Fitting an antibody to a head-tail connector protein

A site that sets nonpolar helical surface beside a charged loop poses two chemical problems at once. A binder must cover the nonpolar side chains closely, and it must offer polar partners to any charges it shields from water. The head-tail connector protein from Oscillibacter presents such a site, and the binder here is an antibody Fv. Both the structures and the binding outcomes are computed, not measured.

Target sequence: MAELTEERRKTLLAYCRIDEEDPDVSLVPGWYAASVAYMTGAGVSIPQDGTDRRALYDLCINYMVLDKYERRNMTITGPIVAENPAFRQTLNQLKLTEPVPELGTGSGG

Starting Fv: VH: EVQLVESGGGLVQPGGSLRLSCAASGFNVLNLWMHWVRKAPGKGLEWVARIIPFAGLTRYADSVKGRFTISADTSKNTAYLQMNSLRAEDTAVYYCSRDSENFLAPGLYWGQGTLVTVSS VL: DIQMTQSPSSLSASVGDRVTITCRASQDISSFLAWYQEKPGKAPKLLIYSATTLQSGVPSRFSGSRSGTDFTLTISSLQPEDFATYYCQQSTRYSDTFGQGTKVEIK

Numbering runs sequentially along each chain. Antibody residues are marked VH or VL, and unmarked residues belong to the target. At the start, VH Phe54 lies among the target's helices, VH Trp33 and VH Phe103 rest against Tyr15, and VH Asp99 pairs with the loop residue Arg17. Each design is built on, and compared with, the running best, initially this Fv.

The first design combines VH Asp99→Glu, VH Phe103→Val and VL Arg93→Met, and predicted binding is reduced. The glutamate keeps the salt bridge to Arg17. The valine only grazes Ala14, whereas the phenylalanine lay against Ala14 and Tyr15 and made a backbone hydrogen bond to Arg17. The methionine gives up a hydrogen bond to Tyr69 and a salt bridge to Glu70. No single mutation can be assigned the loss.

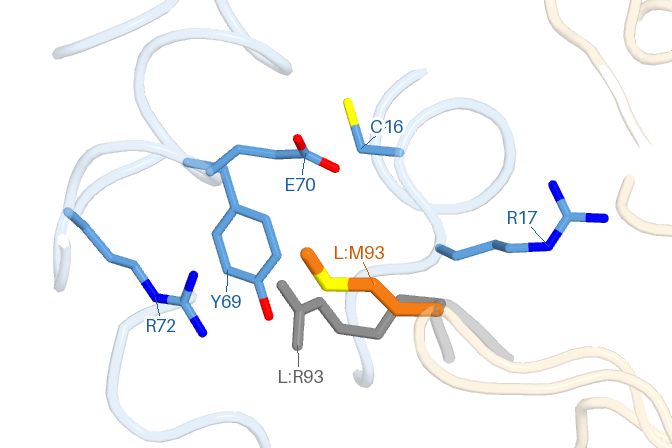
VL Arg93→Met near Arg17, Tyr69, Glu70 and Arg72, with the old side chain gray, the new one orange and target residues blue. Throughout, dashed lines are the polar contacts of just the one model drawn; some don't hold up in repeat predictions, and the text doesn't count them.

VL Ser30→Asn leaves predicted binding unchanged. Both side chains in this CDR-L1 position touch Asp19, and the amide adds a hydrogen bond to it. That bond may simply replace one to water, so the starting Fv remains the running best.

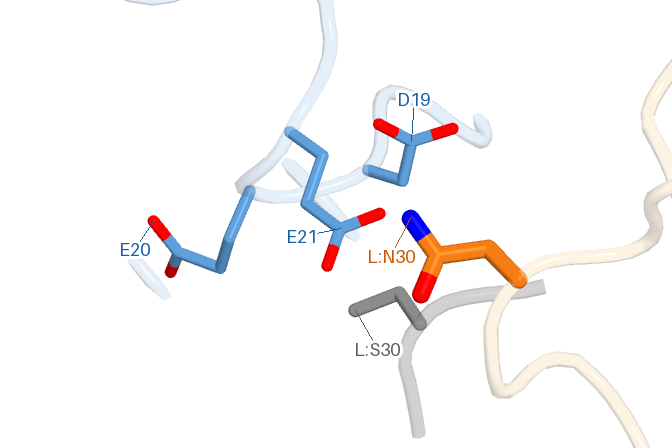
VL Ser30→Asn beside Asp19, Glu20 and Glu21.

VH Phe103→Leu, in CDR-H3, gives a poorer predicted binder. No reliable pose emerges, so what becomes of the contacts with Ala14, Tyr15 and Arg17 is uncertain. Leucine keeps the hydrophobic character of phenylalanine but lacks its flat face.

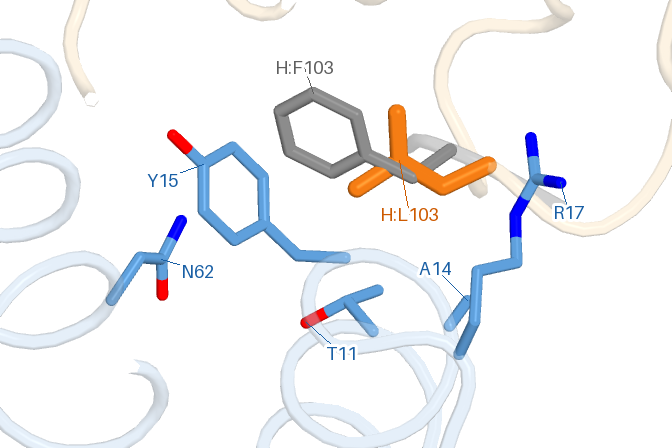
VH Phe103→Leu with Ala14, Tyr15 and Arg17.

Next door, VH Leu104→Ile is predicted to be tolerated, without a gain. Either isomer rests on Ala14, which suggests that this nonpolar contact is indifferent to where the side chain branches. The leucine stays.

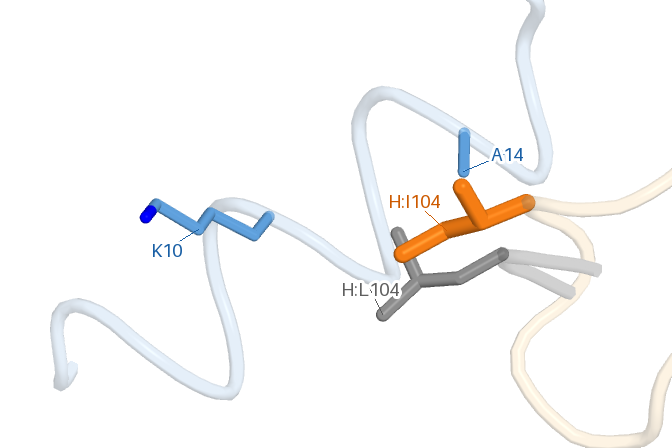
VH Leu104→Ile near Lys10 and Ala14.

With VH Phe103→Ile, predicted binding is reduced. The pose is again too uncertain to show what replaces the ring's contacts. Valine, leucine and isoleucine have now all appeared here in poorer designs, so hydrophobicity alone seems insufficient beside Ala14 and Tyr15.

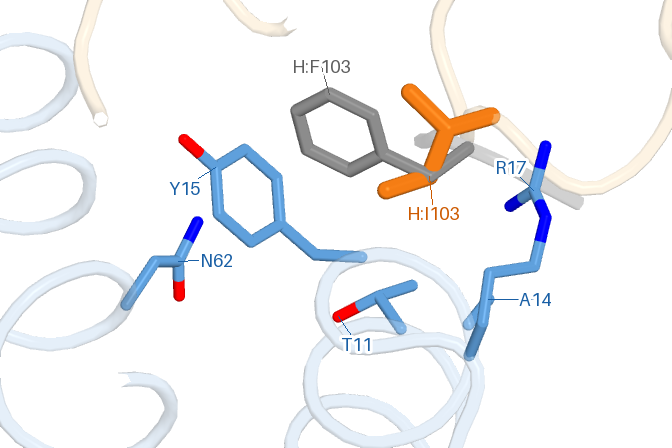
VH Phe103→Ile with Ala14, Tyr15 and Arg17.

VL Ser91→Asn, in CDR-L3, brings a predicted gain. The backbone hydrogen bond to Arg17 persists, and the longer side chain now lies against that arginine. VL Asp96 also forms a salt bridge with Arg17, while VH Phe103 loses its backbone bond to it. Closer enclosure of the positive charge, with an added carboxylate, probably explains the gain. This design becomes the running best.

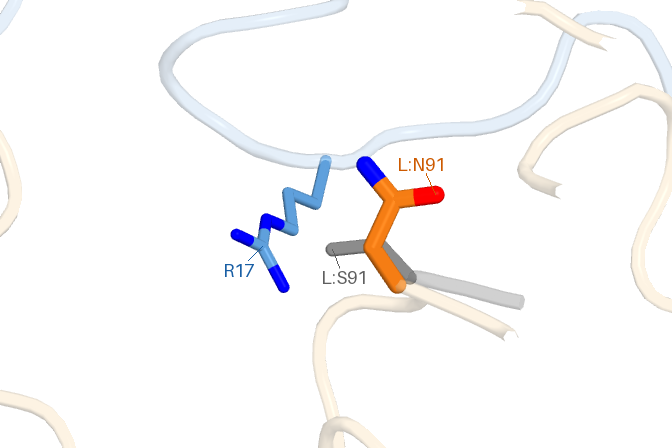
VL Ser91→Asn beside Arg17.

VH Leu57→Arg is predicted to be advantageous. The CDR-H2 leucine made only glancing contact with Leu66, whereas arginine reaches Asp67 and Glu70 and forms salt bridges with them. A long cation appears better matched to this acidic stretch of helix, and the mutation is carried forward.

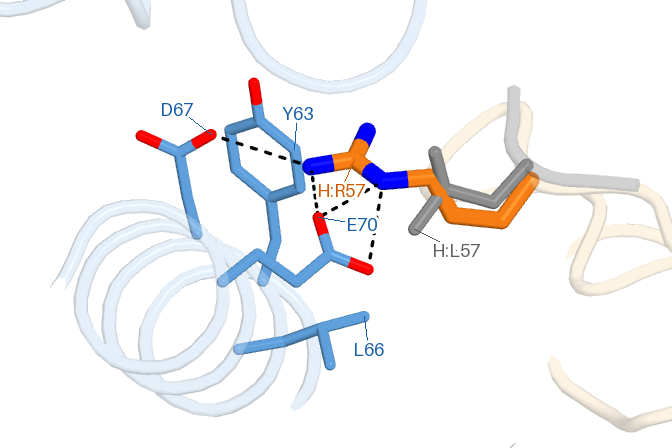
VH Leu57→Arg near Leu66, Asp67 and Glu70.

The next design introduces VH Asn31→Tyr, VH Ala55→Leu and VH Phe103→His, and predicted binding is improved. In CDR-H1, the asparagine touched only Leu59. The tyrosine covers Leu56, Leu59 and Thr90, hydrogen bonds to Thr90, and bonds through its backbone to Tyr15. In CDR-H2, the leucine extends the alanine's contact with Tyr63 to Tyr15 and Leu66. The histidine keeps the packing on Ala14 and Tyr15, consistent with a preference for a flat ring at VH 103.

VH Arg57 loses its bridge to Asp67 but retains the one to Glu70. Fuller coverage of the helices plausibly outweighs this, although the credit cannot be divided among the mutations. All three enter the running best.

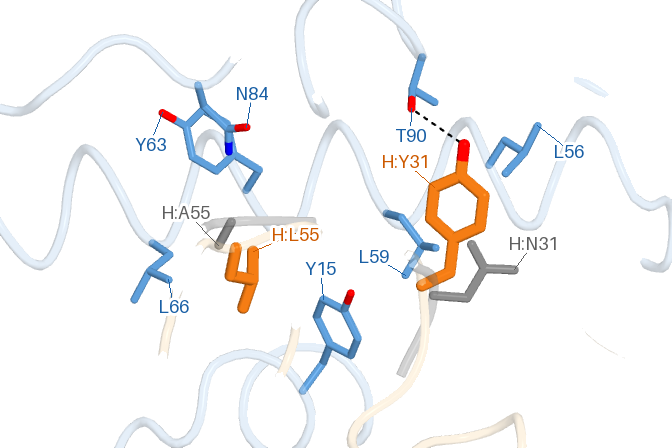
VH Asn31→Tyr and VH Ala55→Leu among Tyr15, Leu56, Leu59, Tyr63, Leu66 and Thr90.

VH Asp99→Gly causes a large predicted loss. The salt bridge to Arg17 disappears, and glycine makes no lasting contact in its place. Packing on Thr90 and Lys10 is lost elsewhere too. The arginine likely needs this countercharge, and glycine may also loosen CDR-H3.

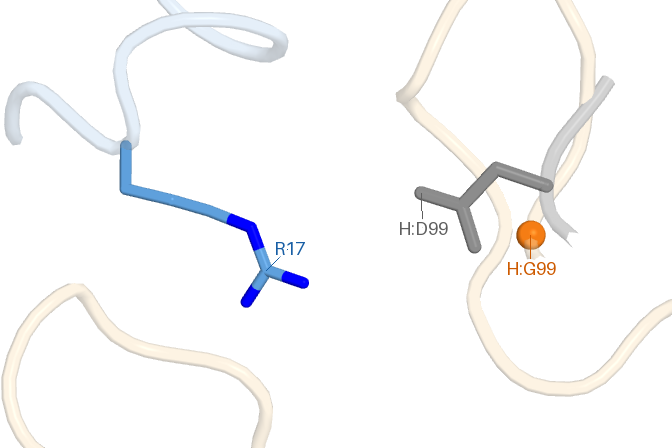
VH Asp99→Gly beside Arg17.

VH Phe54→Leu makes a far poorer predicted binder. The phenylalanine nestles among Tyr15, Leu59, Cys60, Tyr63, Ala86, Phe87 and Thr90, with a backbone hydrogen bond to Asn84. Leucine retains only Leu59 and Phe87. It is apparently too small, and of unsuitable shape, to fill a pocket lined partly with aromatic rings.

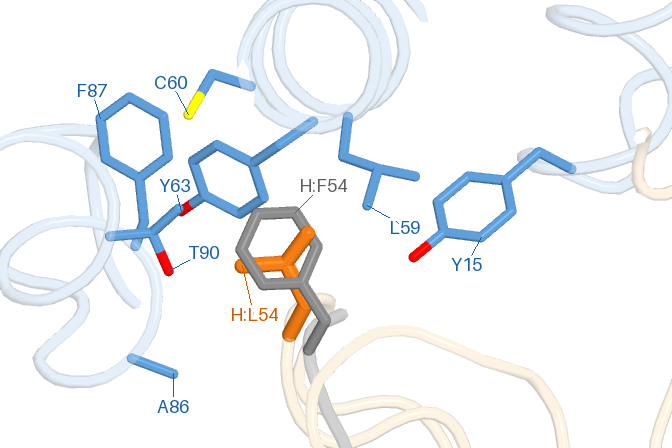
VH Phe54→Leu among Tyr15, Leu59, Cys60, Tyr63, Ala86, Phe87 and Thr90.

After VL Phe32→Leu, predicted binding is unchanged. In the running best this CDR-L1 ring merely brushes Ile18, Asp19 and Glu20, and leucine makes no persistent contact. The same exchange that was so costly in the pocket seems to matter little at the rim. It is not retained.

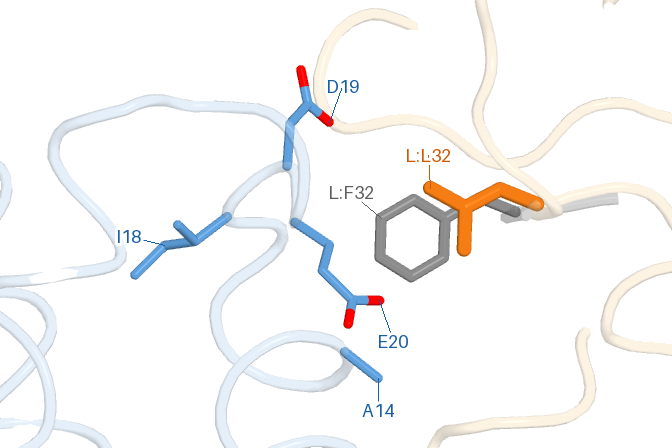
VL Phe32→Leu near Ile18, Asp19 and Glu20.

Together, VH Asn28→Thr, VH Leu32→Ala and VL Ile29→Phe are predicted to be severely damaging. None of these positions touches the target consistently, before or after, so their own contacts do not explain the result. Yet the pose shifts, and despite new contacts elsewhere, VH Tyr31 and VH Trp33 lose their hydrogen bonds to Tyr15. One or more of the mutations may disturb the packing that supports the CDR loops.

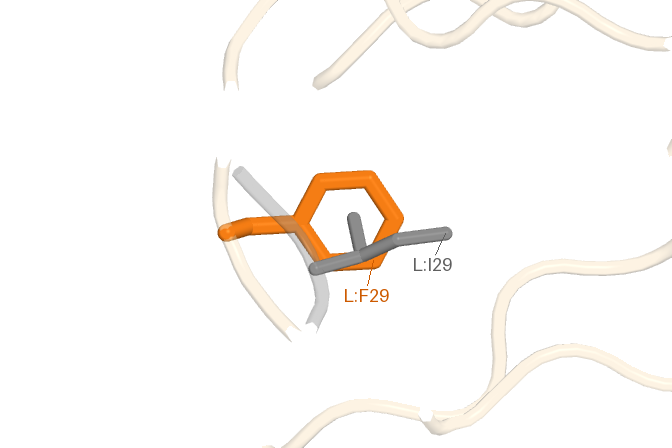
VL Ile29→Phe with the old binder superposed on the new pose, and no target residue near enough to draw.

VL Ser31→Tyr is neutral for predicted binding. Neither residue engages the target steadily, so the added bulk finds no evident use. A salt bridge appears between VL Arg93 and Asp19 without a net benefit, and the running best stands.

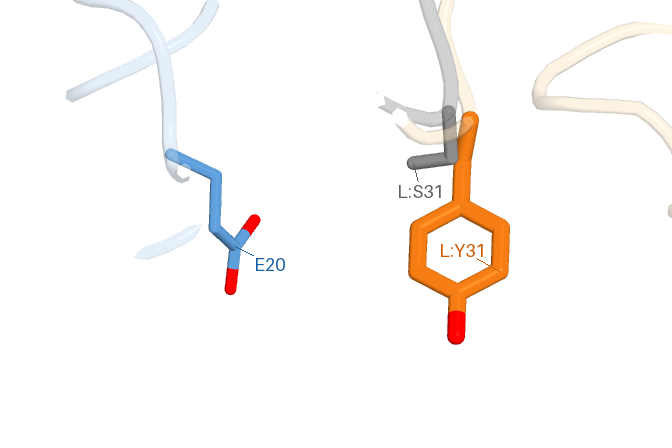
VL Ser31→Tyr near Glu20.

With VH Leu104→Glu, predicted binding is sharply reduced. In the running best the leucine rests on Lys10 and Thr11. Glutamate only skims these and Ala14, forming no salt bridge with the lysine, while VH Trp33 and VH Phe54 lose their packing on Tyr15. Since isoleucine was tolerated earlier, the position seems to need nonpolar surface. A nearby lysine does not guarantee an ion pair.

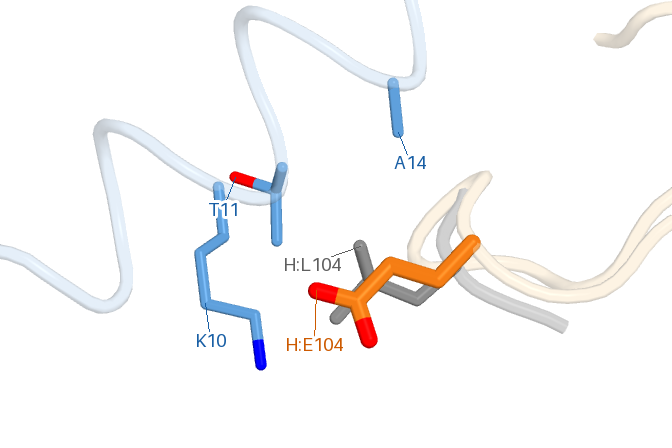
VH Leu104→Glu near Lys10, Thr11 and Ala14.

For VH Trp33→Met, the predicted loss is large. The CDR-H1 indole lies against Tyr15 and Arg17 and donates a hydrogen bond to the Tyr15 backbone. Methionine has neither ring nor side-chain donor, and keeps only the Arg17 contact. The pose shifts, and VH Tyr31 loses its bond to Tyr15. Although VH His103 picks up a bond to Tyr15, the tryptophan appears necessary to hold the arrangement.

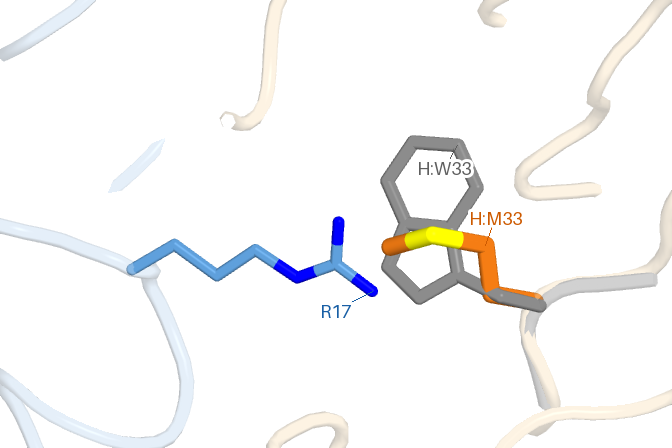
VH Trp33→Met beside Arg17, with the old binder superposed on the new pose.

VL Arg93→Tyr is predicted to be tolerated and is not carried forward. The tyrosine still lies against Arg17. The hydrogen bond to Tyr69 goes, but so does a close approach to the like-charged Arg72, and the two effects may cancel.

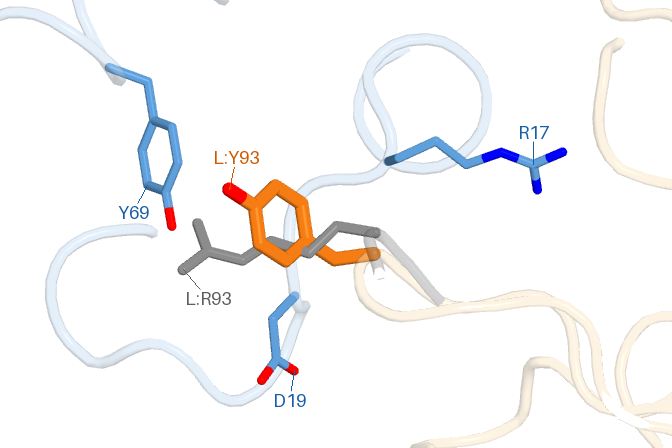
VL Arg93→Tyr near Arg17, Asp19 and Tyr69.

The best design overall carries VH Asn31→Tyr, VH Ala55→Leu, VH Leu57→Arg, VH Phe103→His and VL Ser91→Asn. It is a far better predicted binder than the starting Fv, and its interface is modelled with confidence.

Final Fv: VH: EVQLVESGGGLVQPGGSLRLSCAASGFNVLYLWMHWVRKAPGKGLEWVARIIPFLGRTRYADSVKGRFTISADTSKNTAYLQMNSLRAEDTAVYYCSRDSENHLAPGLYWGQGTLVTVSS VL: DIQMTQSPSSLSASVGDRVTITCRASQDISSFLAWYQEKPGKAPKLLIYSATTLQSGVPSRFSGSRSGTDFTLTISSLQPEDFATYYCQQNTRYSDTFGQGTKVEIK

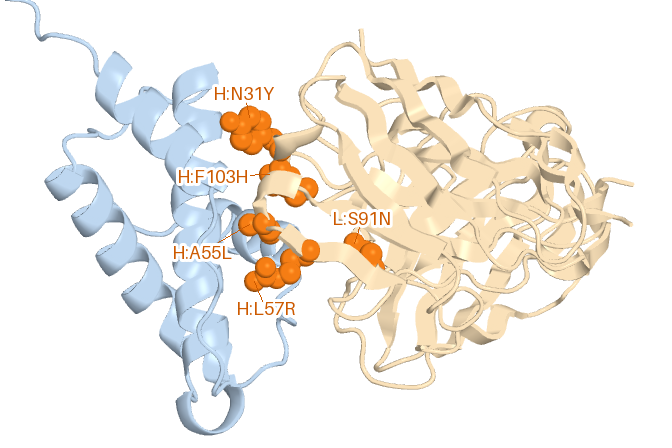
The final complex, with the target pale blue, the binder pale orange and the mutated side chains as orange spheres.

On the helical surface, the predictions favor close aromatic packing: phenylalanine at VH 54 to fill the pocket, tryptophan at VH 33 to pack on and bond to Tyr15, and a flat ring at VH 103. Tyrosine at VH 31 and leucine at VH 55 broaden that coverage, though they are supported only as part of a group. VH 104 suits a nonpolar side chain.

Around the charges, the predictions favor carboxylates facing Arg17, from VH Asp99 and VL Asp96, whose bridge appears with asparagine at VL 91. They also favor arginine at VH 57 facing Glu70. VL 30, 31, 32 and 93 accept the single mutations tried, without benefit. The changes to avoid are aliphatic replacements for the central VH rings, removal of the acid at VH 99, an acid at VH 104, and combined changes to loop residues that may support the interface without touching the target.